# Shaping a minibinder against a bacterial lysozyme

The starting design is an 87-residue minibinder modelled against a lysozyme from Pseudomonadota.

Target: MLKNVIQTAIEPALALLPARMKSKKAVVMMLAIGLQESRFIHRRQIKGPARGLWQFESGGGVRGVLNFHTTAHLAKNIALERIGTADRAAIYNALEHDDVLAAVFARLLLWTDPRSLPVLGDVQAAWDLYLRTWRPGKPHRHTWDALYQQALKAVADYE

Starting design: MEKLKFLGEITYKSKFLPNKYRRARLYKAEESNKYKIEYFNLKTSEKDAEEEFVVELDFDSKEELIEFLSDNREVLGALLEFLKKQE

Structure prediction before any mutation:
């Protein structure tokens, strides 16, 4: 399950991004957040605006990536290449079913935080980064530790 | 509105969208150290192909532009040569 997400979404996404954005720390964060947001099963929030495996909102994380100086250039270029436009609404709609583009935006949203990525195993720093970047309306902390450990194991086993 | 000096452009085939071409056009602001790339969609690779404007990227410095072009060298690398020629 998580191996398939790495192979089909995360690795292709990181291959579209500069090499400095590719690391085990980034993959662990992307897996943990996707598990927390959708379990990598649900691409559409029931009765709500969140879309895709990382549950992006047009005026939330999508806008955040597109308005942050360094991520905006990469996001617009990659969206242009993949879907022919850099329009925010078009990108938002595409994230529901383009898992590679969704993973690109997830990695870039993490990049908007000025701190280094948490060291592997620092579950609290990983949670704090998730809160600062995704800003969930109802942060469900009680699920995080188990999901974070699943992400760590998946990255360790993937090699 | 700041005047822009044309530095050069490239036309390339879309990797992900069949039968689509794209043009990236590079400018330097004449009164500041700022740069701009305009992107257009094209139906053909011909120089006089009809341009459909898509998006522009604004760069606050030459260094920022160089980093972006270097990060996208496979497609945009030729734009670095236009920067060298405009010195």
């Amino acid at each position: 399950m998580l191996k398939n997400v790495i192979q089909t979404a995360i690795e292709p996404a990181l291959a579209l991004l500069p090499a400095r954005m590719k690391s085990k720390k980034a993959v662990v964060m992307m897996l943990a957040i996707g598990l927390q947001e959708s379990r990598f099963i649900h691409r559409r929030q029931i009765k709500g605006p969140a879309r895709g495996l990382w549950q992006f909102e047009s005026g939330g994380g999508v806008r955040g990536v597109l308005n942050f100086h360094t991520t905006a250039h990469l996001a617009k270029n990659i969206a242009l290449e993949r879907i022919g436009t850099a329009d925010r609404a078009a990108i938002y709609n595409a994230l529901e079913h383009d898992d590679v583009l969704a993973a690109v935006f997830a990695r870039l949203l993490l990049w908007t935080d000025p701190r280094s990525l948490p060291v592997l195993g620092d579950v609290q720093a990983a949670w704090d980064l998730y809160l600062r970047t995704w800003r969930p309306g109802k942060p469900h902390r009680h699920t995080w530790d188990a999901l974070y450990q699943q992400a760590l194991k998946a990255v360790a086993d993937y090699e | 509105m700041e005047k822009l000096k044309f530095l050069g452009e490239i036309t390339y085939k879309s990797k992900f969208l069949p039968n689509k071409y794209r043009r990236a056009r590079l400018y330097k602001a004449e009164e500041s150290n700022k740069y701009k790339i305009e992107y257009f969609n094209l139906k053909t690779s011909e120089k006089d192909a009809e341009e459909e404007f898509v998006v522009e990227l604004d760069f606050d410095s030459k260094e920022e532009l160089i980093e972006f072009l270097s990060d996208n060298r496979e497609v945009l690398g030729a734009l670095l040569e236009f920067l060298k020629k405009q010195e």

The binder lays its strands and first helix against the target's surface from His69 to Ala86, with a loop beside target Glu81 and Arg82. Two acidic binder residues reach target Arg20. All structures and outcomes here are model predictions, and none has been checked by experiment.

Every swap is in the binder, and each mutant is compared with the parent, the best design so far.

## The loop and strands around target Leu80

Binder Leu17 grazes target residues 81 to 84, Val54 rests on target Leu80, and Phe68 lies against target His73 and Asn77. What do Leu17Val, Val54Asn and Phe68Glu do together?

Prediction: Affinity decreases sharply, and no reliable pose emerges. Replacing two nonpolar contacts with polar groups may be responsible, but the swaps cannot be separated.

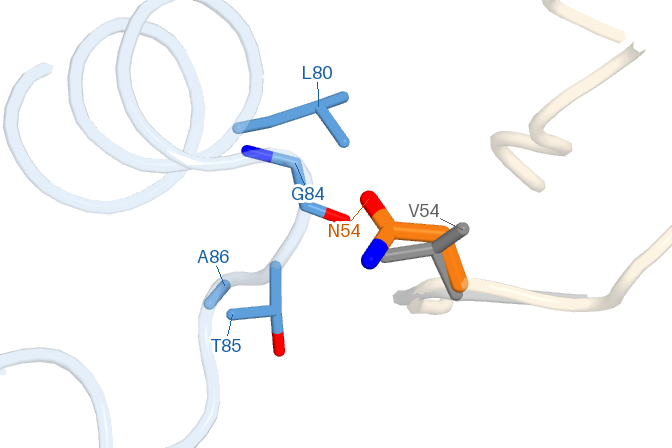
Val54Asn laid onto the parent's pose, with the old side chain gray, the new one orange, and target Leu80, Gly84, Thr85 and Ala86 blue. Each close-up shows one of several predicted models, with close polar atoms joined by dashes; the text counts only contacts that most of the models share.

Binder Arg22 touches target Leu80 and Glu81, hydrogen-bonding to the former's backbone and forming a salt bridge with the latter. What if Arg22Leu joins Leu17Ile, at the loosely touching loop position?

Prediction: This is a better predicted binder and becomes the parent. Ile17 settles against target Arg82 and Ile83, while Leu22 still touches target Leu80 and Glu81. Nonpolar packing may outweigh the lost polar bonds, though neither swap can claim the gain alone.

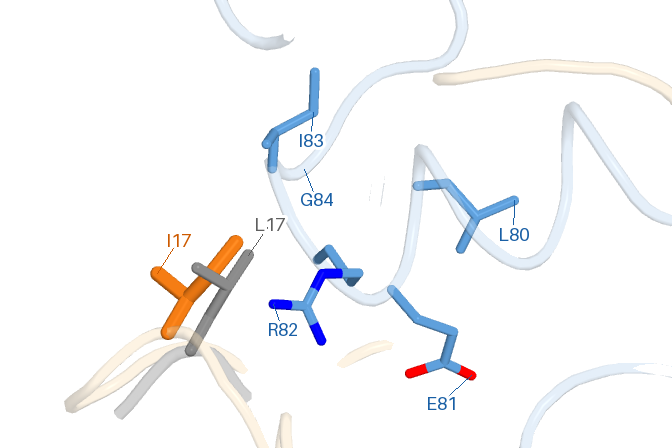
Leu17Ile near target Glu81, Arg82 and Ile83.

Binder Val55, on the fourth strand, sits against target Ala86. How does Val55Ala fare?

Prediction: Predicted affinity decreases. Ala55 touches target Leu80 instead, and binder Tyr12 loses contact with target Glu81. The smaller side chain probably lets the sheet shift to a poorer fit.

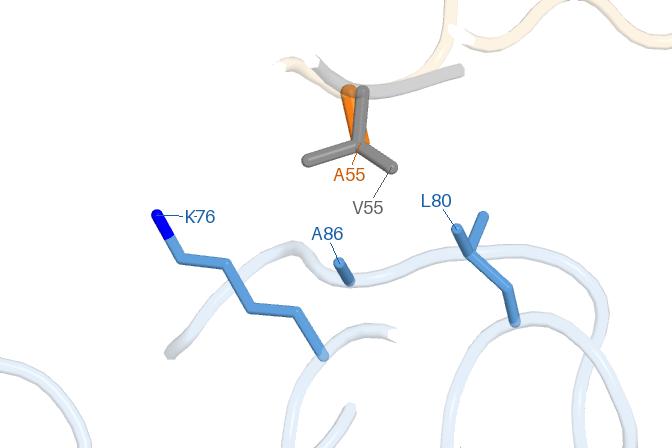
Val55Ala with target Lys76, Leu80 and Ala86.

## The rim of the interface

Binder Asp71 leans on target Pro18, close to target Arg20. What follows from Asp71Arg?

Prediction: The swap is predicted to weaken binding greatly, leaving no dependable pose. A long positive side chain near the target's arginine plausibly brings repulsion and crowding.

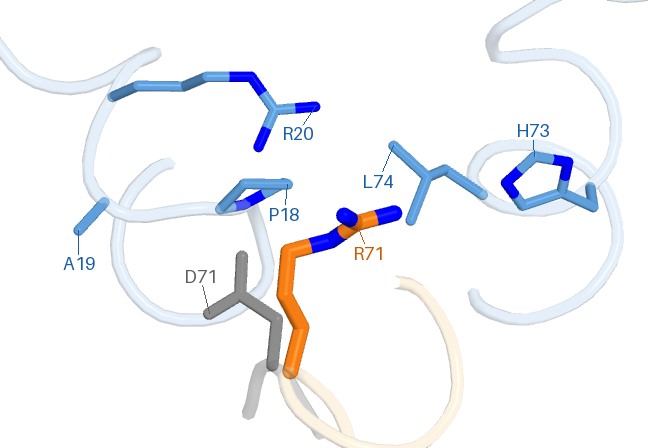
Asp71Arg laid onto the parent's pose near target Pro18 and Arg20.

On the first strand, binder Tyr12 touches and hydrogen-bonds to target Glu81. What is the effect of Tyr12Ala?

Prediction: This is a far poorer predicted binder, which the model cannot place with confidence. Alanine removes both contacts, and losing the ring may also undermine the binder's own sheet and loop.

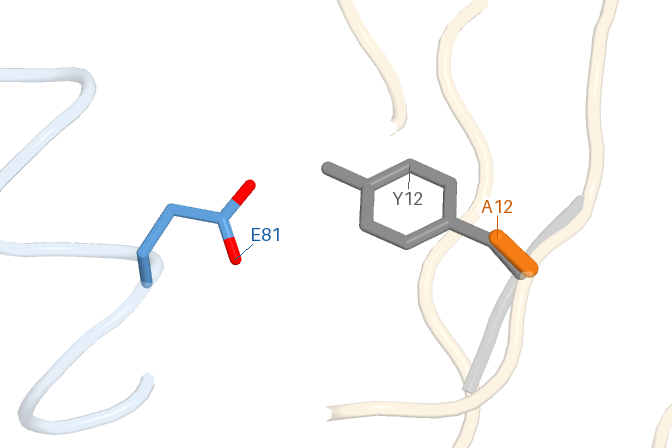
Tyr12Ala laid onto the parent's pose beside target Glu81.

Binder Asp60, in the loop after the fourth strand, hydrogen-bonds to target His69. How does Asp60Pro compare?

Prediction: Computed affinity decreases. Pro60 touches target His69 and Thr70, but the hydrogen bond disappears, as does packing between binder Phe68 and target His73. Proline's rigid backbone may disturb the neighbouring fit.

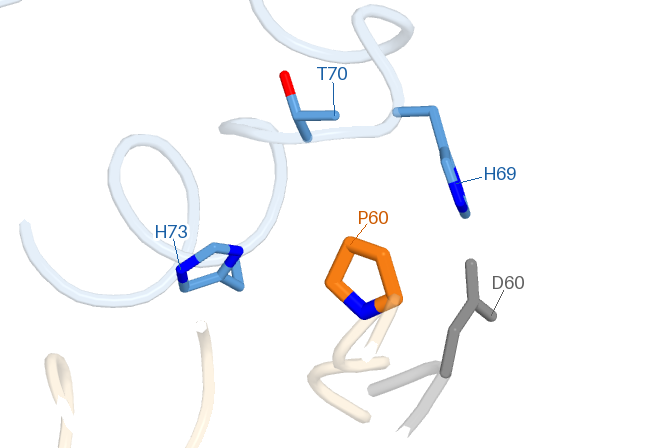
Asp60Pro with target His69, Thr70 and His73.

## The loop beside target Glu81

Binder Lys15 makes no lasting contact with the target. What does Lys15Arg change?

Prediction: Predicted affinity increases, and the swap is kept. Arg15 lies against target Glu81, adding a salt bridge and a backbone hydrogen bond. Binder Ser14 also bonds to that residue's backbone, while Tyr12 lets go of it. Arginine's broad charged tip probably engages the carboxylate more readily than lysine's does.

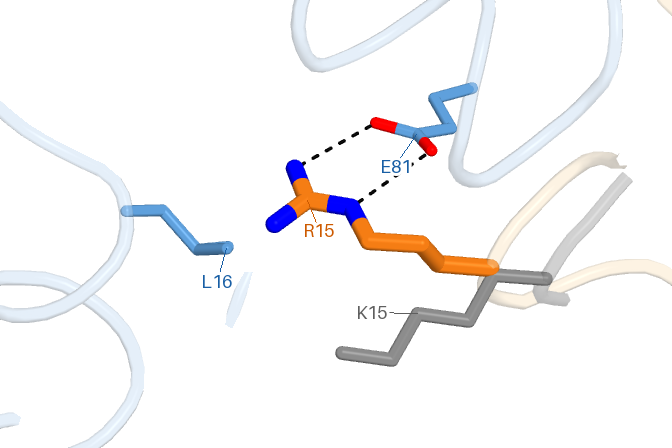
Lys15Arg with target Leu16 and Glu81.

Binder Ser14 now hydrogen-bonds to the backbone of target Glu81. What happens with Ser14Asn?

Prediction: The swap is predicted to strengthen binding, giving a new parent. Asn14 keeps the bond and also nestles against target Glu81, while binder Arg15 retains only its salt bridge. The larger amide may fill this spot better.

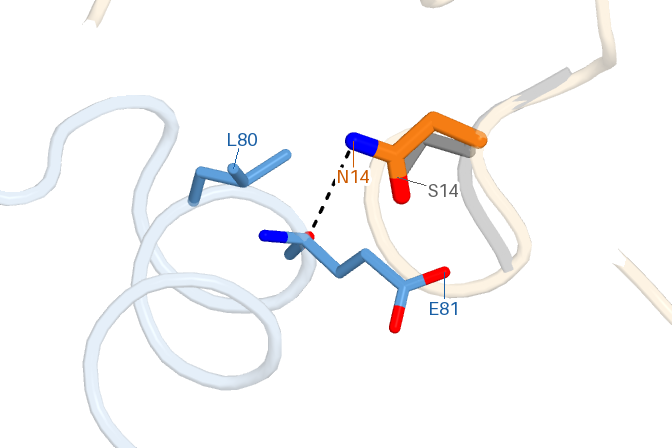
Ser14Asn beside target Leu80 and Glu81.

## The central strands and their neighbours

Binder Tyr39, on the third strand, hydrogen-bonds to target Asn77 and rests on target Leu80. What does Tyr39Leu do?

Prediction: Predicted affinity decreases steeply, with no trustworthy pose. Leucine stays nonpolar but lacks the ring and hydroxyl that seem to let tyrosine serve both target residues at once.

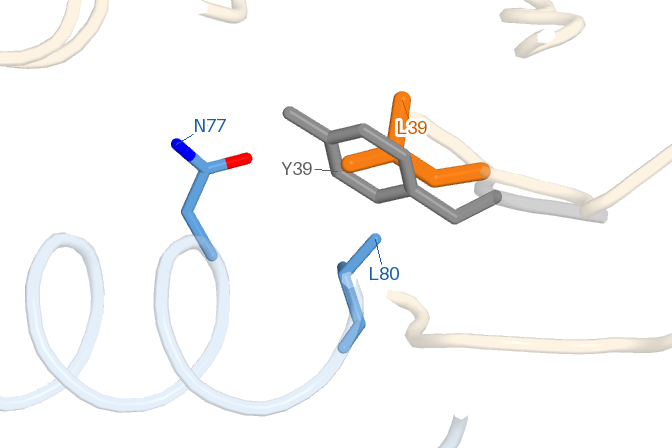
Tyr39Leu laid onto the parent's pose near target Asn77 and Leu80.

Binder Glu67 forms a salt bridge with target Arg20. What if Glu67Gln accompanies Tyr39Leu, at the position touching target Asn77 and Leu80?

Prediction: The pair makes a much poorer predicted binder, again without a settled pose. Tyr39Leu did that alone, so this mutant says little about Glu67Gln.

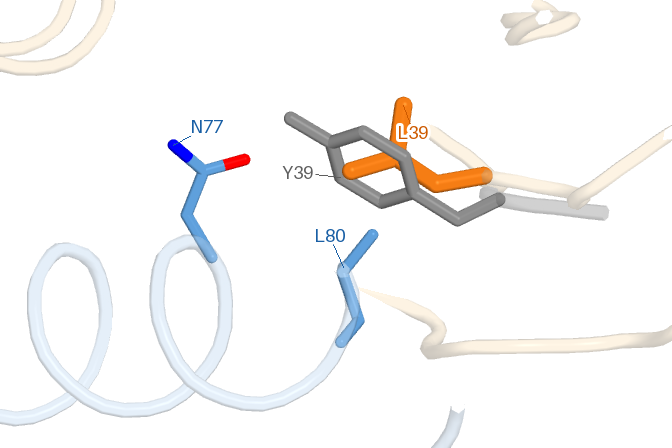
Tyr39Leu in the double mutant, laid onto the parent's pose near target Asn77 and Leu80.

Binder Phe16 contacts target Leu16, Glu81 and Arg82; binder Leu57 lies on target His73 and Lys76; and binder Asp60 now just brushes target His69. How do Phe16Lys, Leu57Glu and Asp60Tyr fare together?

Prediction: They are predicted to weaken binding severely, and the pose becomes uncertain. Putting charges at two packing positions is a plausible cause, though no single swap is isolated.

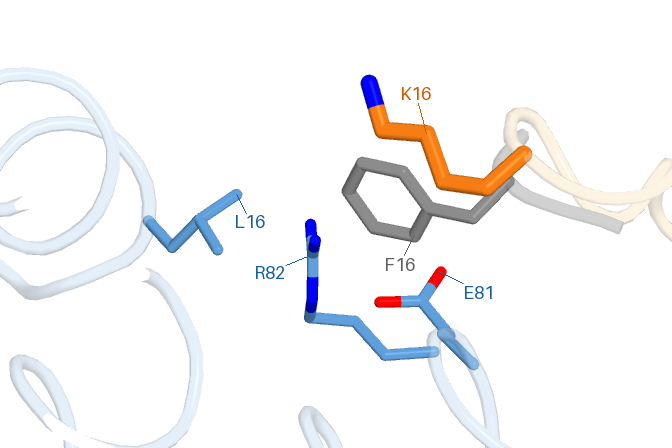
Phe16Lys laid onto the parent's pose among target Leu16, Glu81 and Arg82.

Binder Asn41 hydrogen-bonds to the backbone of target Gly84, while binder Leu76, in the second helix, has no consistent target contact. What comes of Asn41Lys with Leu76Phe?

Prediction: Modelled affinity decreases. Lys41 preserves the bond, and Phe76 only skims target Asn77. Binder Asn72 loses its hydrogen bond to that asparagine, and binder Ile17 leaves target Arg82. This mutant alone cannot show which swap matters.

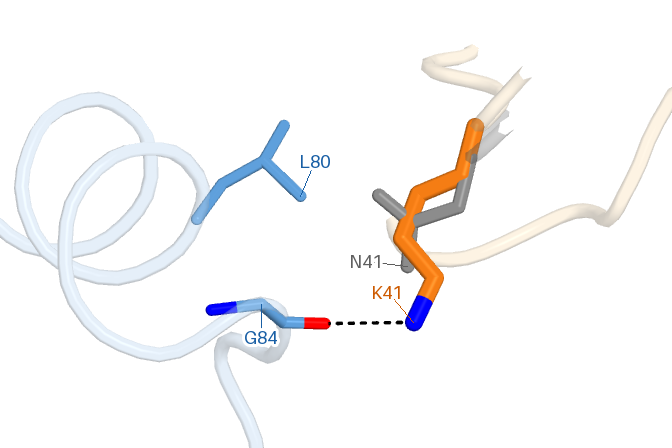
Asn41Lys with target Leu80 and Gly84.

## The helices and nearby positions

What does Glu67Gln do alone, at the binder position that pairs with target Arg20?

Prediction: Predicted affinity is essentially unchanged, and the parent stays. Gln67 hardly reaches the target's arginine, suggesting that this salt bridge contributes little.

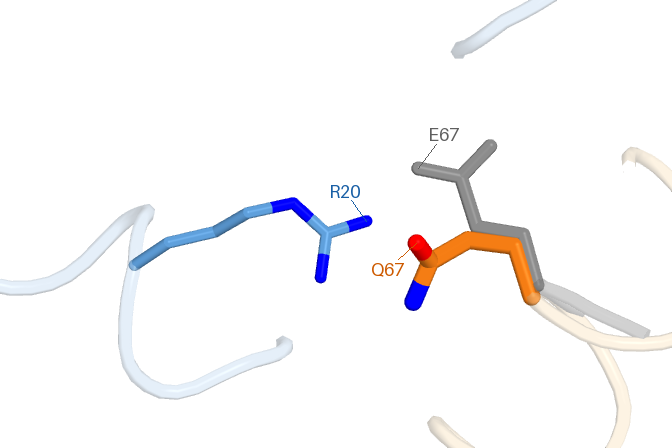
Glu67Gln beside target Arg20.

Binder Asp60 has only a glancing contact with target His69, and binder Leu76 has no steady partner. What about Asp60Asn with Leu76Phe?

Prediction: The result is a poorer predicted binder. Asn60 gains a hydrogen bond to target His69, but Phe76 again just grazes target Asn77, and binder Asn72 loses its bond there. Leu76Phe, shared with the Asn41Lys mutant, is a possible common cause.

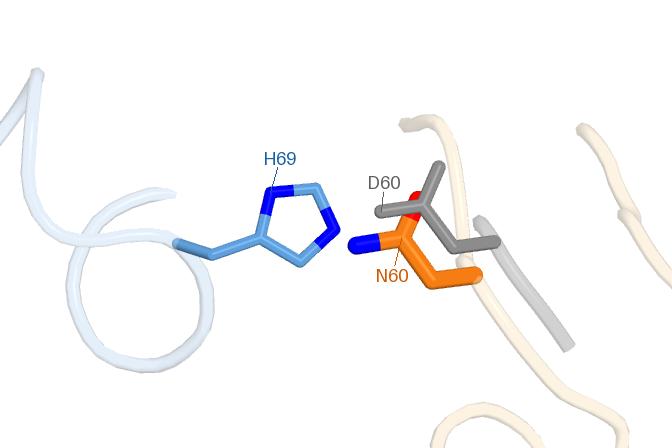
Asp60Asn next to target His69.

How does Leu76Phe behave by itself, replacing a binder leucine with no regular target contact?

Prediction: It is predicted to weaken binding, so it could account for both double mutants that contain it. The ring scarcely meets target Asn77, and the bond from binder Asn72 disappears once more. The added bulk may disturb local packing while offering little in return.

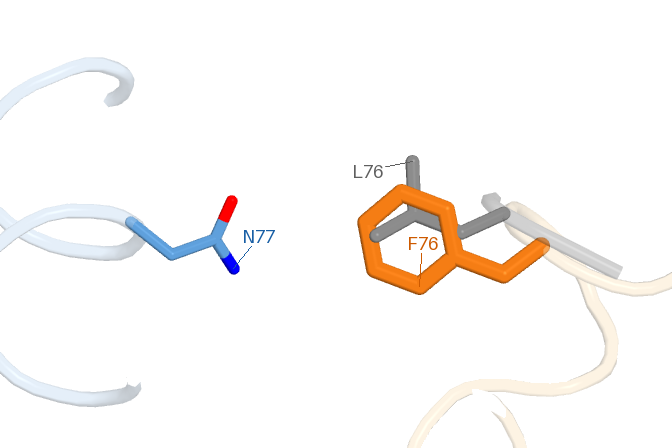
Leu76Phe near target Asn77.

Binder Leu22 touches target Leu80 and Glu81, binder Glu38 has no stable target contact, and binder Asn72 hydrogen-bonds to target Asn77. What do Leu22Ile, Glu38Ile and Asn72Val do together?

Prediction: Predicted affinity increases, and all three are kept. Ile22 rests on target Leu80, Ile38 stays out of contact, and Val72 lightly brushes target Leu74 and Asn77. Binder Val54 regains target Leu80, and Phe68 picks up target Leu74. Better nonpolar packing, or isoleucine's preference for strands, may explain the shared gain. The Asn72 hydrogen bond appears dispensable, so its loss alone is a doubtful explanation for Leu76Phe.

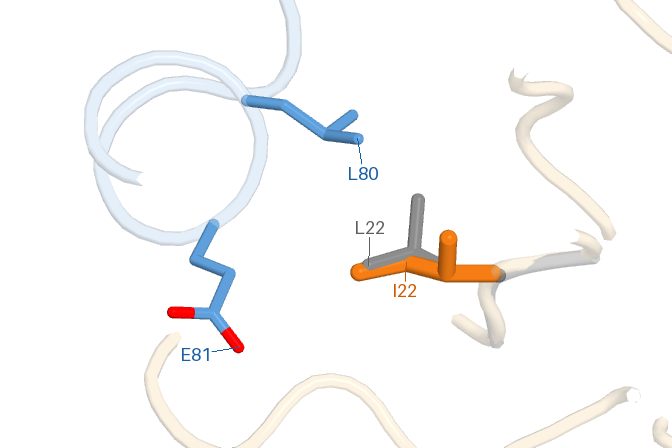
Leu22Ile with target Leu80 and Glu81.

## The whole interface

That last mutant is the best overall, a far better predicted binder than the start, with a confidently modelled interface. It carries Ser14Asn, Lys15Arg, Leu17Ile, Arg22Ile (by way of leucine), Glu38Ile and Asn72Val.

Final design: MEKLKFLGEITYKNRFIPNKYIRARLYKAEESNKYKIIYFNLKTSEKDAEEEFVVELDFDSKEELIEFLSDVREVLGALLEFLKKQE

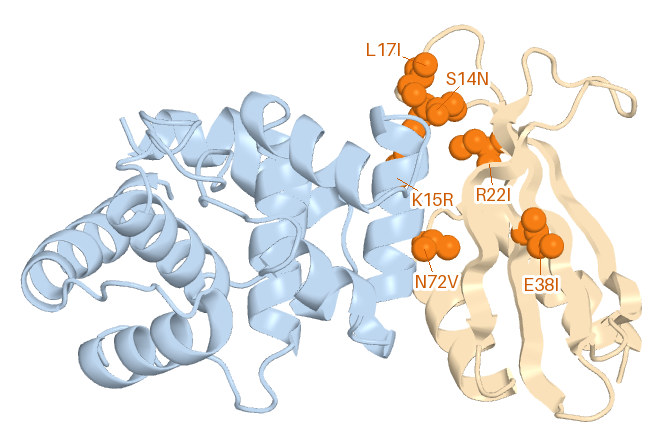
The final complex, with the target pale blue, the binder pale orange and side chains that differ from the start as orange spheres.

The predictions favor nonpolar cover over the target's His73 to Ala86 stretch. Binder Tyr39 is central, combining a ring on target Leu80 with a hydrogen bond to target Asn77, and Val55 is preferred to alanine against target Ala86. Binder Phe16, Ile17, Ile22, Val54, Leu57 and Phe68 complete the packing, though they were only varied in combinations.

Around target Glu81, the predictions favor hydrogen-bond donors and positive charge in the binder's loop, namely Asn14 and Arg15; binder Arg73 adds another salt bridge in the final model. Near target Arg20, aspartate is strongly preferred to arginine at binder position 71, while position 67 tolerates a neutral amide.

The changes to avoid, by these predictions, are shrinking binder Tyr12, Tyr39 or Val55, placing arginine at 71, proline at 60 or phenylalanine at 76, and turning several nonpolar contacts polar at once.